Designing a nanobody against a thioredoxin family protein

How do you grip a surface that mixes opposite charges with small greasy patches? That is the problem posed by our target, a thioredoxin family protein from Actinomycetota. The site spans a helix and a neighbouring strand, where glutamates and an arginine lie among alanine, leucine and valine side chains. A binder has to cover nonpolar surface while compensating any charge it takes out of water.

Here is the target: MSTQVTIQYFDGCPSWTLALENLEAAAREVGVQLEVTEQLVETSEDAERLGFVGSPTILLGGTDPFAPSEPRPALACRLFETPRGPSGSPTVAQLVTALRSAQSTPSG

And here is the starting nanobody: EVQLVESGGGLVQAGGSLRLFCAASGFTHKHYSIAWLRQAPGKRREWVADIGYYGNAFYADSVKDRFTISRDNAKNTVSLQMNSLKPEDTAIYFCARVRPGRISNDYDDEGLYDYWGQGTQVTVSS

Every structure and outcome here comes from computational prediction, with nothing measured in an assay. Numbering runs sequentially along each chain, without an antibody scheme, and residues are the binder's unless I say they are the target's.

At the start, His31 in the CDR1 loop rests against target Thr17. CDR2 gathers around target Glu21, while its Asp50 pairs with target Arg28. CDR3 follows the strand, with Gly101 and Ile103 making backbone hydrogen bonds to target Val36 and Leu34. Each round mutates the best design so far, which I call the working design, and is judged against it.

1. We begin with Gly101Met and Tyr107Glu, which are predicted to destabilize the complex greatly. Gly101 had bonded to target Val36 and Tyr107 had lain against target Arg28, but now the binder cannot be placed reliably. Either mutation could be responsible, and we keep neither.

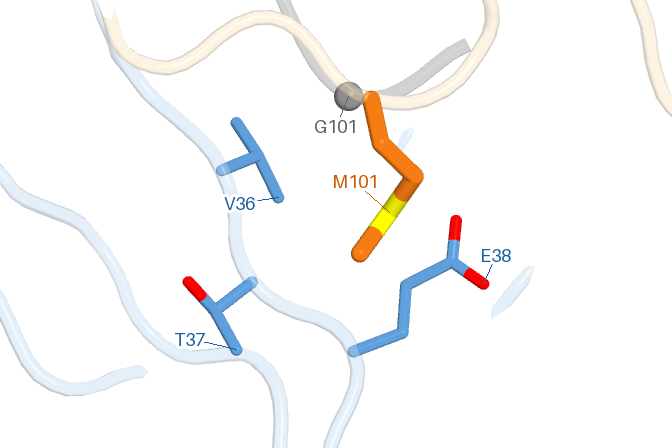
Gly101Met laid onto the earlier pose near target Val36, Thr37 and Glu38, with the old residue gray, the new one orange and the target's residues blue. Dashes in these pictures mark polar contacts in a single prediction; the description keeps to bonds found in a majority of the models.

2. Tyr54His with Arg102Lys ranks better. His54 preserves the tyrosine's contacts with target Thr17, Leu18 and Glu21, and adds a hydrogen bond to the backbone of target Leu18. Lys102 retains the salt bridge to target Glu35 and also packs against it. These additions may outweigh the loss of a hydrogen bond from Asn56 and some packing by Ile103. Both mutations enter the working design, though we cannot divide the credit.

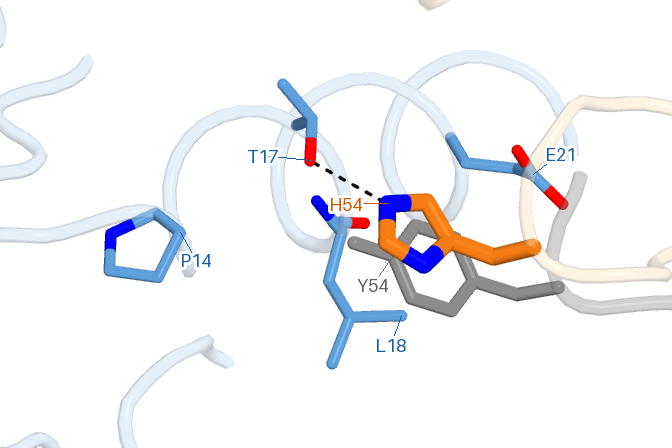
Tyr54His with target Pro14, Thr17, Leu18 and Glu21.

3. His54Leu is predicted to impair binding. Leucine still touches target Leu18 and Glu21, but its side chain cannot make histidine's hydrogen bonds to target Thr17 and Leu18. The pose shifts, and Gly101 loses its bond to the strand. A polar ring seems to help position the binder, so His54 stays.

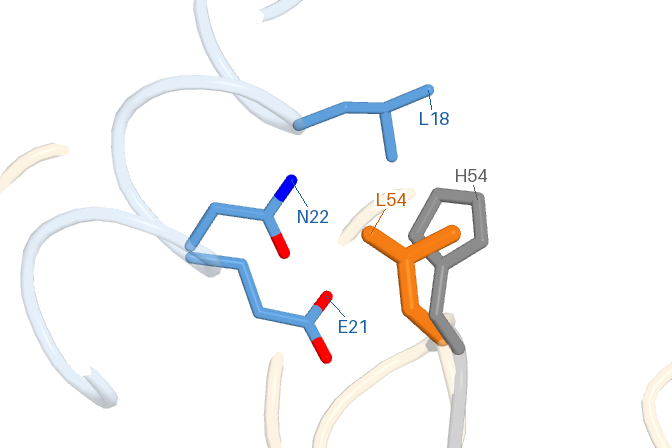
His54Leu with target Leu18, Glu21 and Asn22, the old binder laid onto the new pose.

4. Asn56Lys and Gly101Tyr bring a large predicted loss. The original residues engaged target Glu21 on the helix and target Val36 on the strand. With no dependable pose for the variant, we cannot trace the damage, and both are discarded.

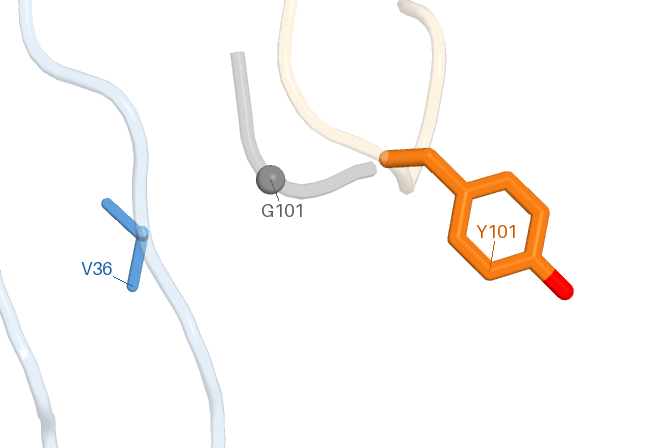
Gly101Tyr laid onto the earlier pose beside target Val36.

5. For Ile103Val, the predicted effect is positive. Valine, one carbon smaller, keeps the backbone bond to target Leu34 and the packing against target Glu24 and Leu34, but gives up target Val36. Elsewhere, His31 reaches target Leu20, Asn105 loses hydrogen bonds, and Asp50 no longer sits close to the like charge of target Glu24. Perhaps the smaller side chain lets the binder settle more comfortably. We carry Val103 forward.

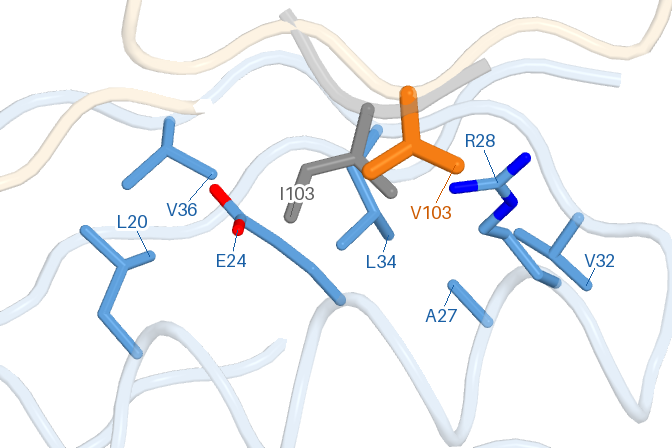
Ile103Val amid target Glu24, Ala27, Leu34 and Val36.

6. Gly55Glu with Gly101Ala ranks far worse and is dropped. The glycines had made backbone hydrogen bonds to target Glu21 and Val36, and no convincing pose remains. An acid beside target Glu21 could be repelled, but this pair cannot establish that.

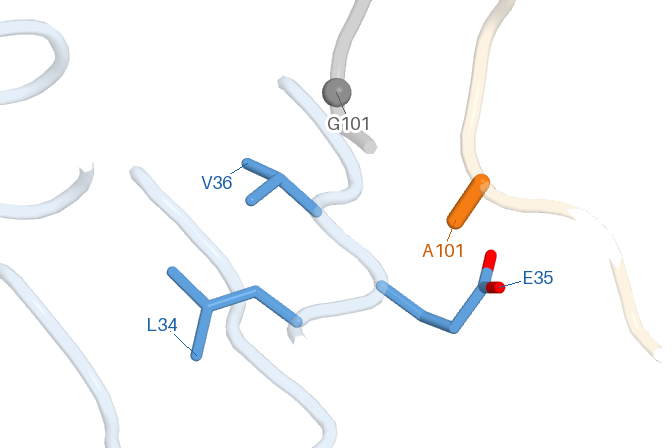
Gly101Ala laid onto the earlier pose near target Leu34, Glu35 and Val36.

7. Gly101Ala alone is predicted to destabilize the complex severely. Where glycine bonded to target Val36, adding just a methyl group leaves the binder without a reliable placement. Glycine may allow a backbone shape that other residues adopt less easily, and we retain it.

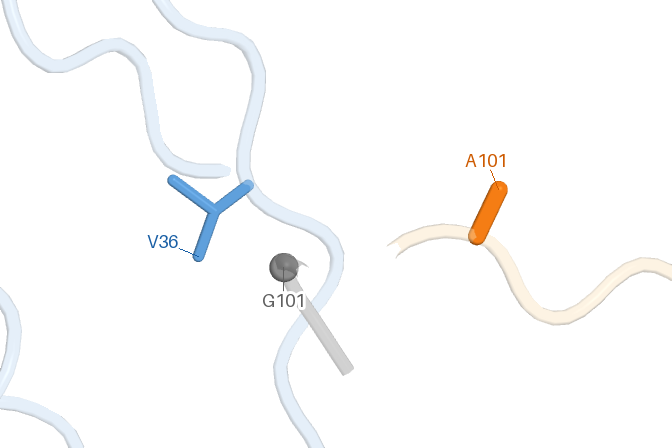
Gly101Ala laid onto the earlier pose beside target Val36.

8. With His31Gly and Gly101Lys, the predicted effect is strongly negative. Removing the histidine sacrifices packing on target Trp16, Thr17 and Leu20, plus a hydrogen bond to target Glu38. Lys101 lies against target Val36 and Glu38 but lacks glycine's backbone bond. Both losses plausibly matter, and the working design stands.

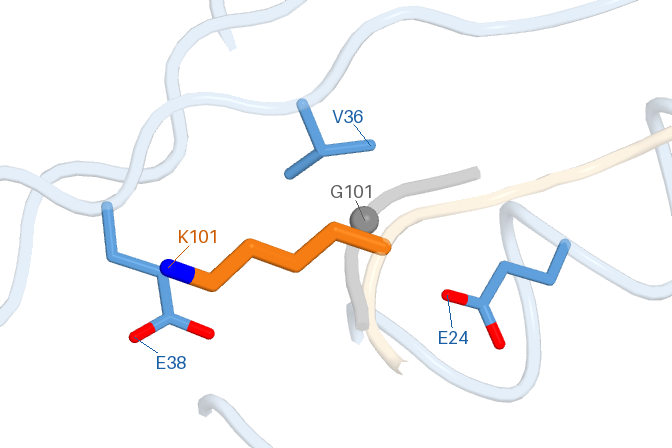
Gly101Lys with target Glu24, Val36 and Glu38.

9. Ser104Asp is predicted to impair binding sharply. Serine only grazed target Gln33, yet the variant has no trustworthy pose. That faint contact explains little, although a new negative charge may be unwelcome on this glutamate-rich surface. We keep the serine.

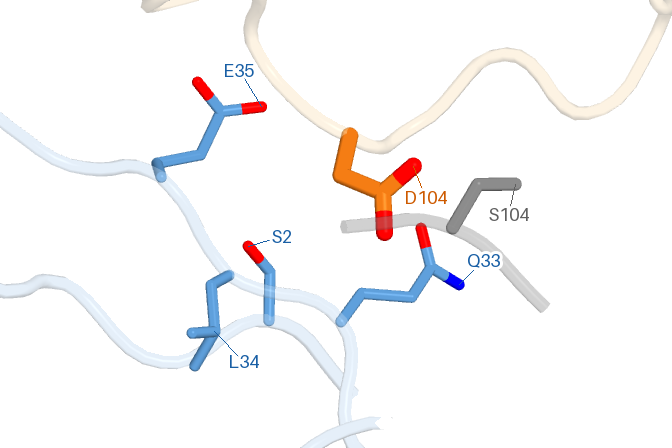
Ser104Asp laid onto the earlier pose near target Gln33, Leu34 and Glu35.

10. Ser104Leu ranks worse. Leucine brushes target Gln33 just as serine did, so its greasy bulk finds little to cover, while His31 loses touch with target Leu20. The contacts offer no clear cause, and Ser104 stays.

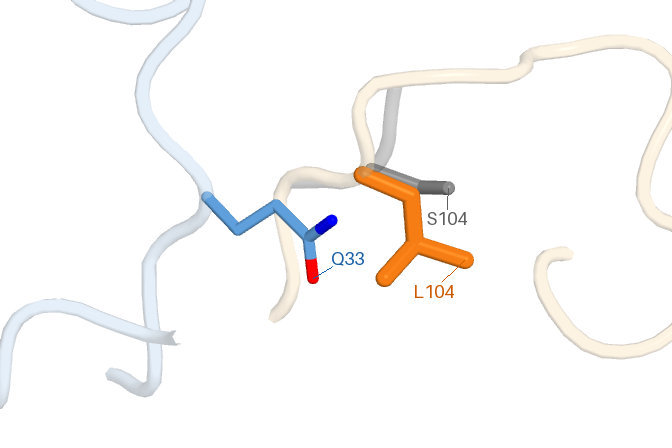
Ser104Leu beside target Gln33.

11. Gly101Phe and Lys102Asn together give a large predicted loss. We had a backbone bond to target Val36 and a salt bridge to target Glu35, and now the whole pose is uncertain. Round 7 makes the glycine a suspect without clearing Asn102. Neither mutation is kept.

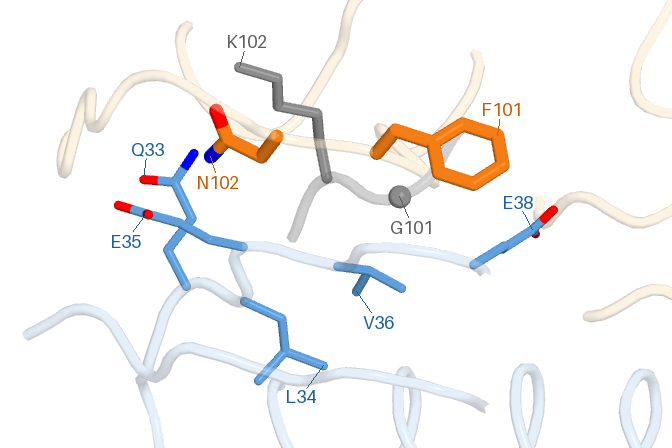
Gly101Phe and Lys102Asn with target Leu34, Glu35, Val36 and Glu38.

12. Ser33Arg is predicted to stabilize the complex. Serine made no lasting contact, whereas the long arginine reaches from CDR1 to form a salt bridge with target Glu24. It also approaches the positive charge of target Arg28, but the attraction apparently outweighs that repulsion. Arg33 joins the working design.

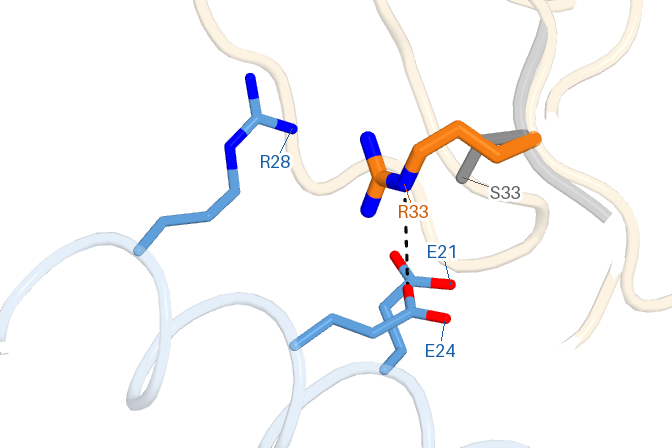
Ser33Arg with target Glu21, Glu24 and Arg28.

13. Asp50Glu with His54Tyr ranks far worse. Glu50 still pairs with target Arg28, while Tyr54 lacks histidine's hydrogen bond to the backbone of target Leu18. Other contacts rearrange, with Val103 now touching target Ala27. The longer acid or the larger ring may fit less well, but these modest changes hardly explain so large a drop. We keep Asp50 and His54.

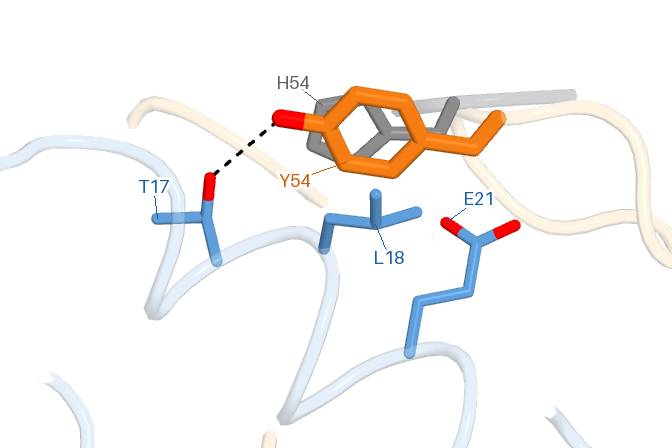
His54Tyr with target Thr17, Leu18 and Glu21.

14. Arg33Glu and Asp50Gln are predicted to impair binding greatly. They remove the charges that paired with target Glu24 and Arg28, and no credible pose emerges. Glu33 would also face an acid, so lost charge matching is a reasonable interpretation. Both are set aside.

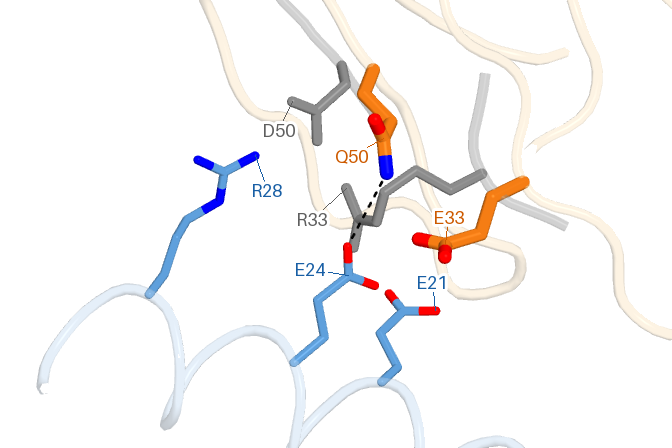
Arg33Glu and Asp50Gln with target Glu21, Glu24 and Arg28.

15. For Asn105Gln, the predicted effect is about neutral. Asparagine rested on target Gln33, while the longer glutamine lies against target Gly31 and Val32 and hydrogen bonds to the latter's backbone. This looks like an even trade, and Asn105 remains.

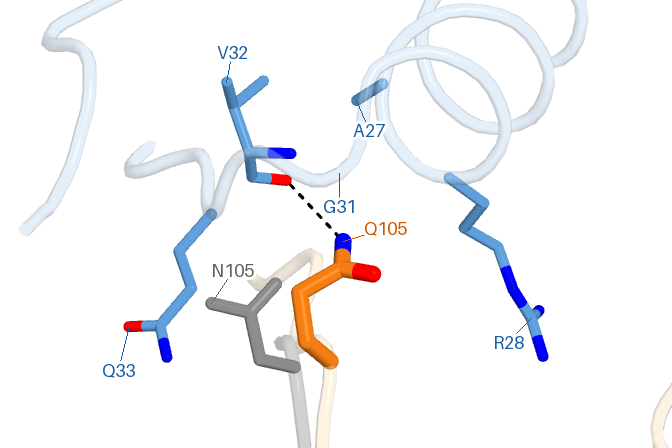
Asn105Gln with target Gly31, Val32 and Gln33.

16. Gly101Arg brings a predicted loss. Arginine preserves the backbone bond to target Val36, packs against target Val36 and Glu38, and forms a salt bridge with that glutamate. So a side chain can fit here, but its contacts may not repay a cost in loop shape. Gly101 stays.

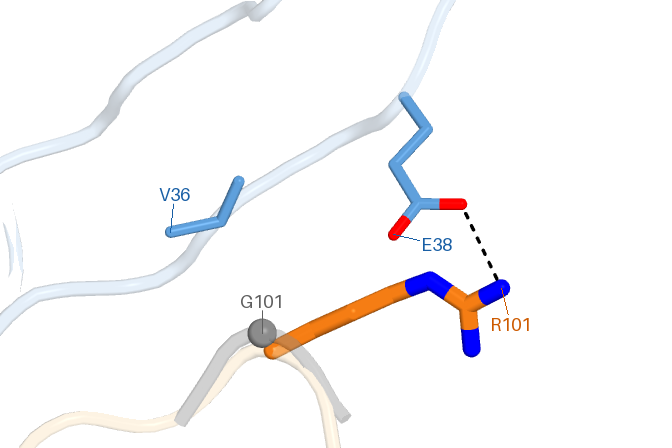
Gly101Arg with target Val36 and Glu38.

17. Lys102Leu ranks about the same. Leucine still packs against target Glu35 but cannot form the salt bridge. That charge pair seems to contribute little, perhaps because water competes for it. The working design keeps lysine.

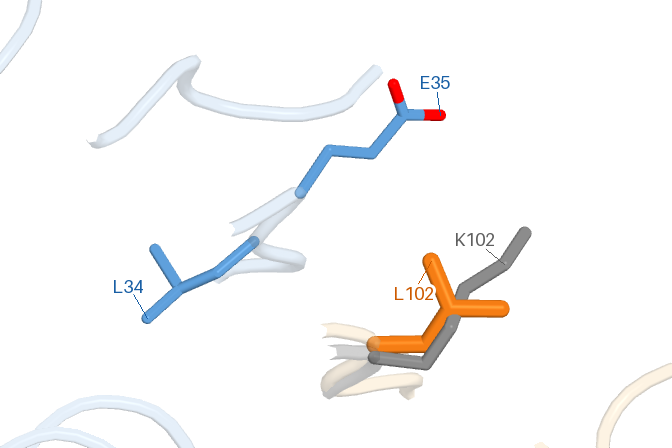
Lys102Leu with target Leu34 and Glu35.

18. Arg33Tyr is predicted to destabilize the complex. The ring lies against target Glu21 and Glu24, and Asn56 and Gly101 gain contacts, but the salt bridge to target Glu24 disappears. Charge appears more valuable here than packing, so we retain Arg33.

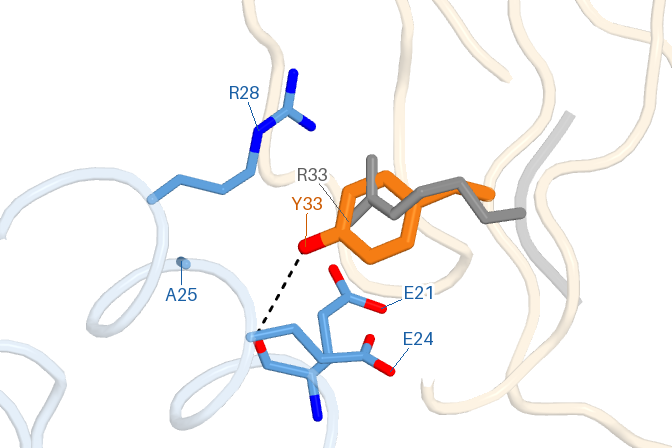
Arg33Tyr with target Glu21, Glu24, Ala25 and Arg28.

19. Lys102Val leaves predicted binding essentially unchanged. Valine gives up both packing and pairing with target Glu35 and only skims target Leu34, while Val103 gains contact with target Arg28. Position 102 again looks tolerant, and lysine stays.

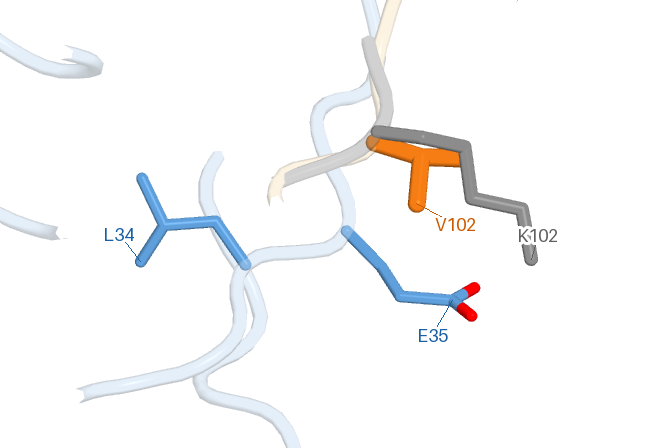
Lys102Val with target Leu34 and Glu35.

The best design overall is therefore the one from round 12, carrying Ser33Arg, Tyr54His, Arg102Lys and Ile103Val. It ranks far better than the start, and its interface is predicted with moderate confidence.

Here is its sequence: EVQLVESGGGLVQAGGSLRLFCAASGFTHKHYRIAWLRQAPGKRREWVADIGYHGNAFYADSVKDRFTISRDNAKNTVSLQMNSLKPEDTAIYFCARVRPGKVSNDYDDEGLYDYWGQGTQVTVSS

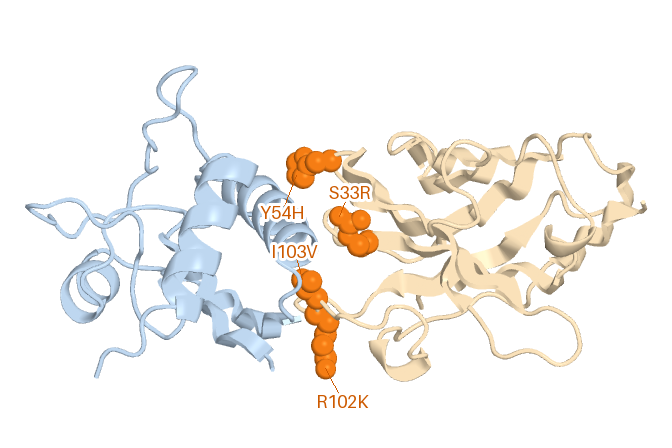
The final complex, with the target pale blue, the binder pale orange and the side chains that differ from the start as orange spheres.

So what does this target want? Along the helix, the predictions favor matched charges and well-placed hydrogen bonds: Arg33 facing target Glu24, Asp50 facing target Arg28, and a compact polar histidine at 54 beside target Thr17 and Leu18. The CDR2 backbone holds target Glu21, and His31, Phe58 and Tyr107 supply ring packing, although neither those three nor Asp50 was tested alone.

Along the strand, the predictions favor backbone pairing supported by small residues: glycine at 101, a compact hydrophobic valine at 103 and serine at 104. Positions 102 and 105 allow some variety. The changes to avoid, on this computed evidence, are leucine at 54, loss of the positive charge at 33, an acid or a greasy side chain at 104 and, most consistently, replacing Gly101, even when the replacement makes more contacts.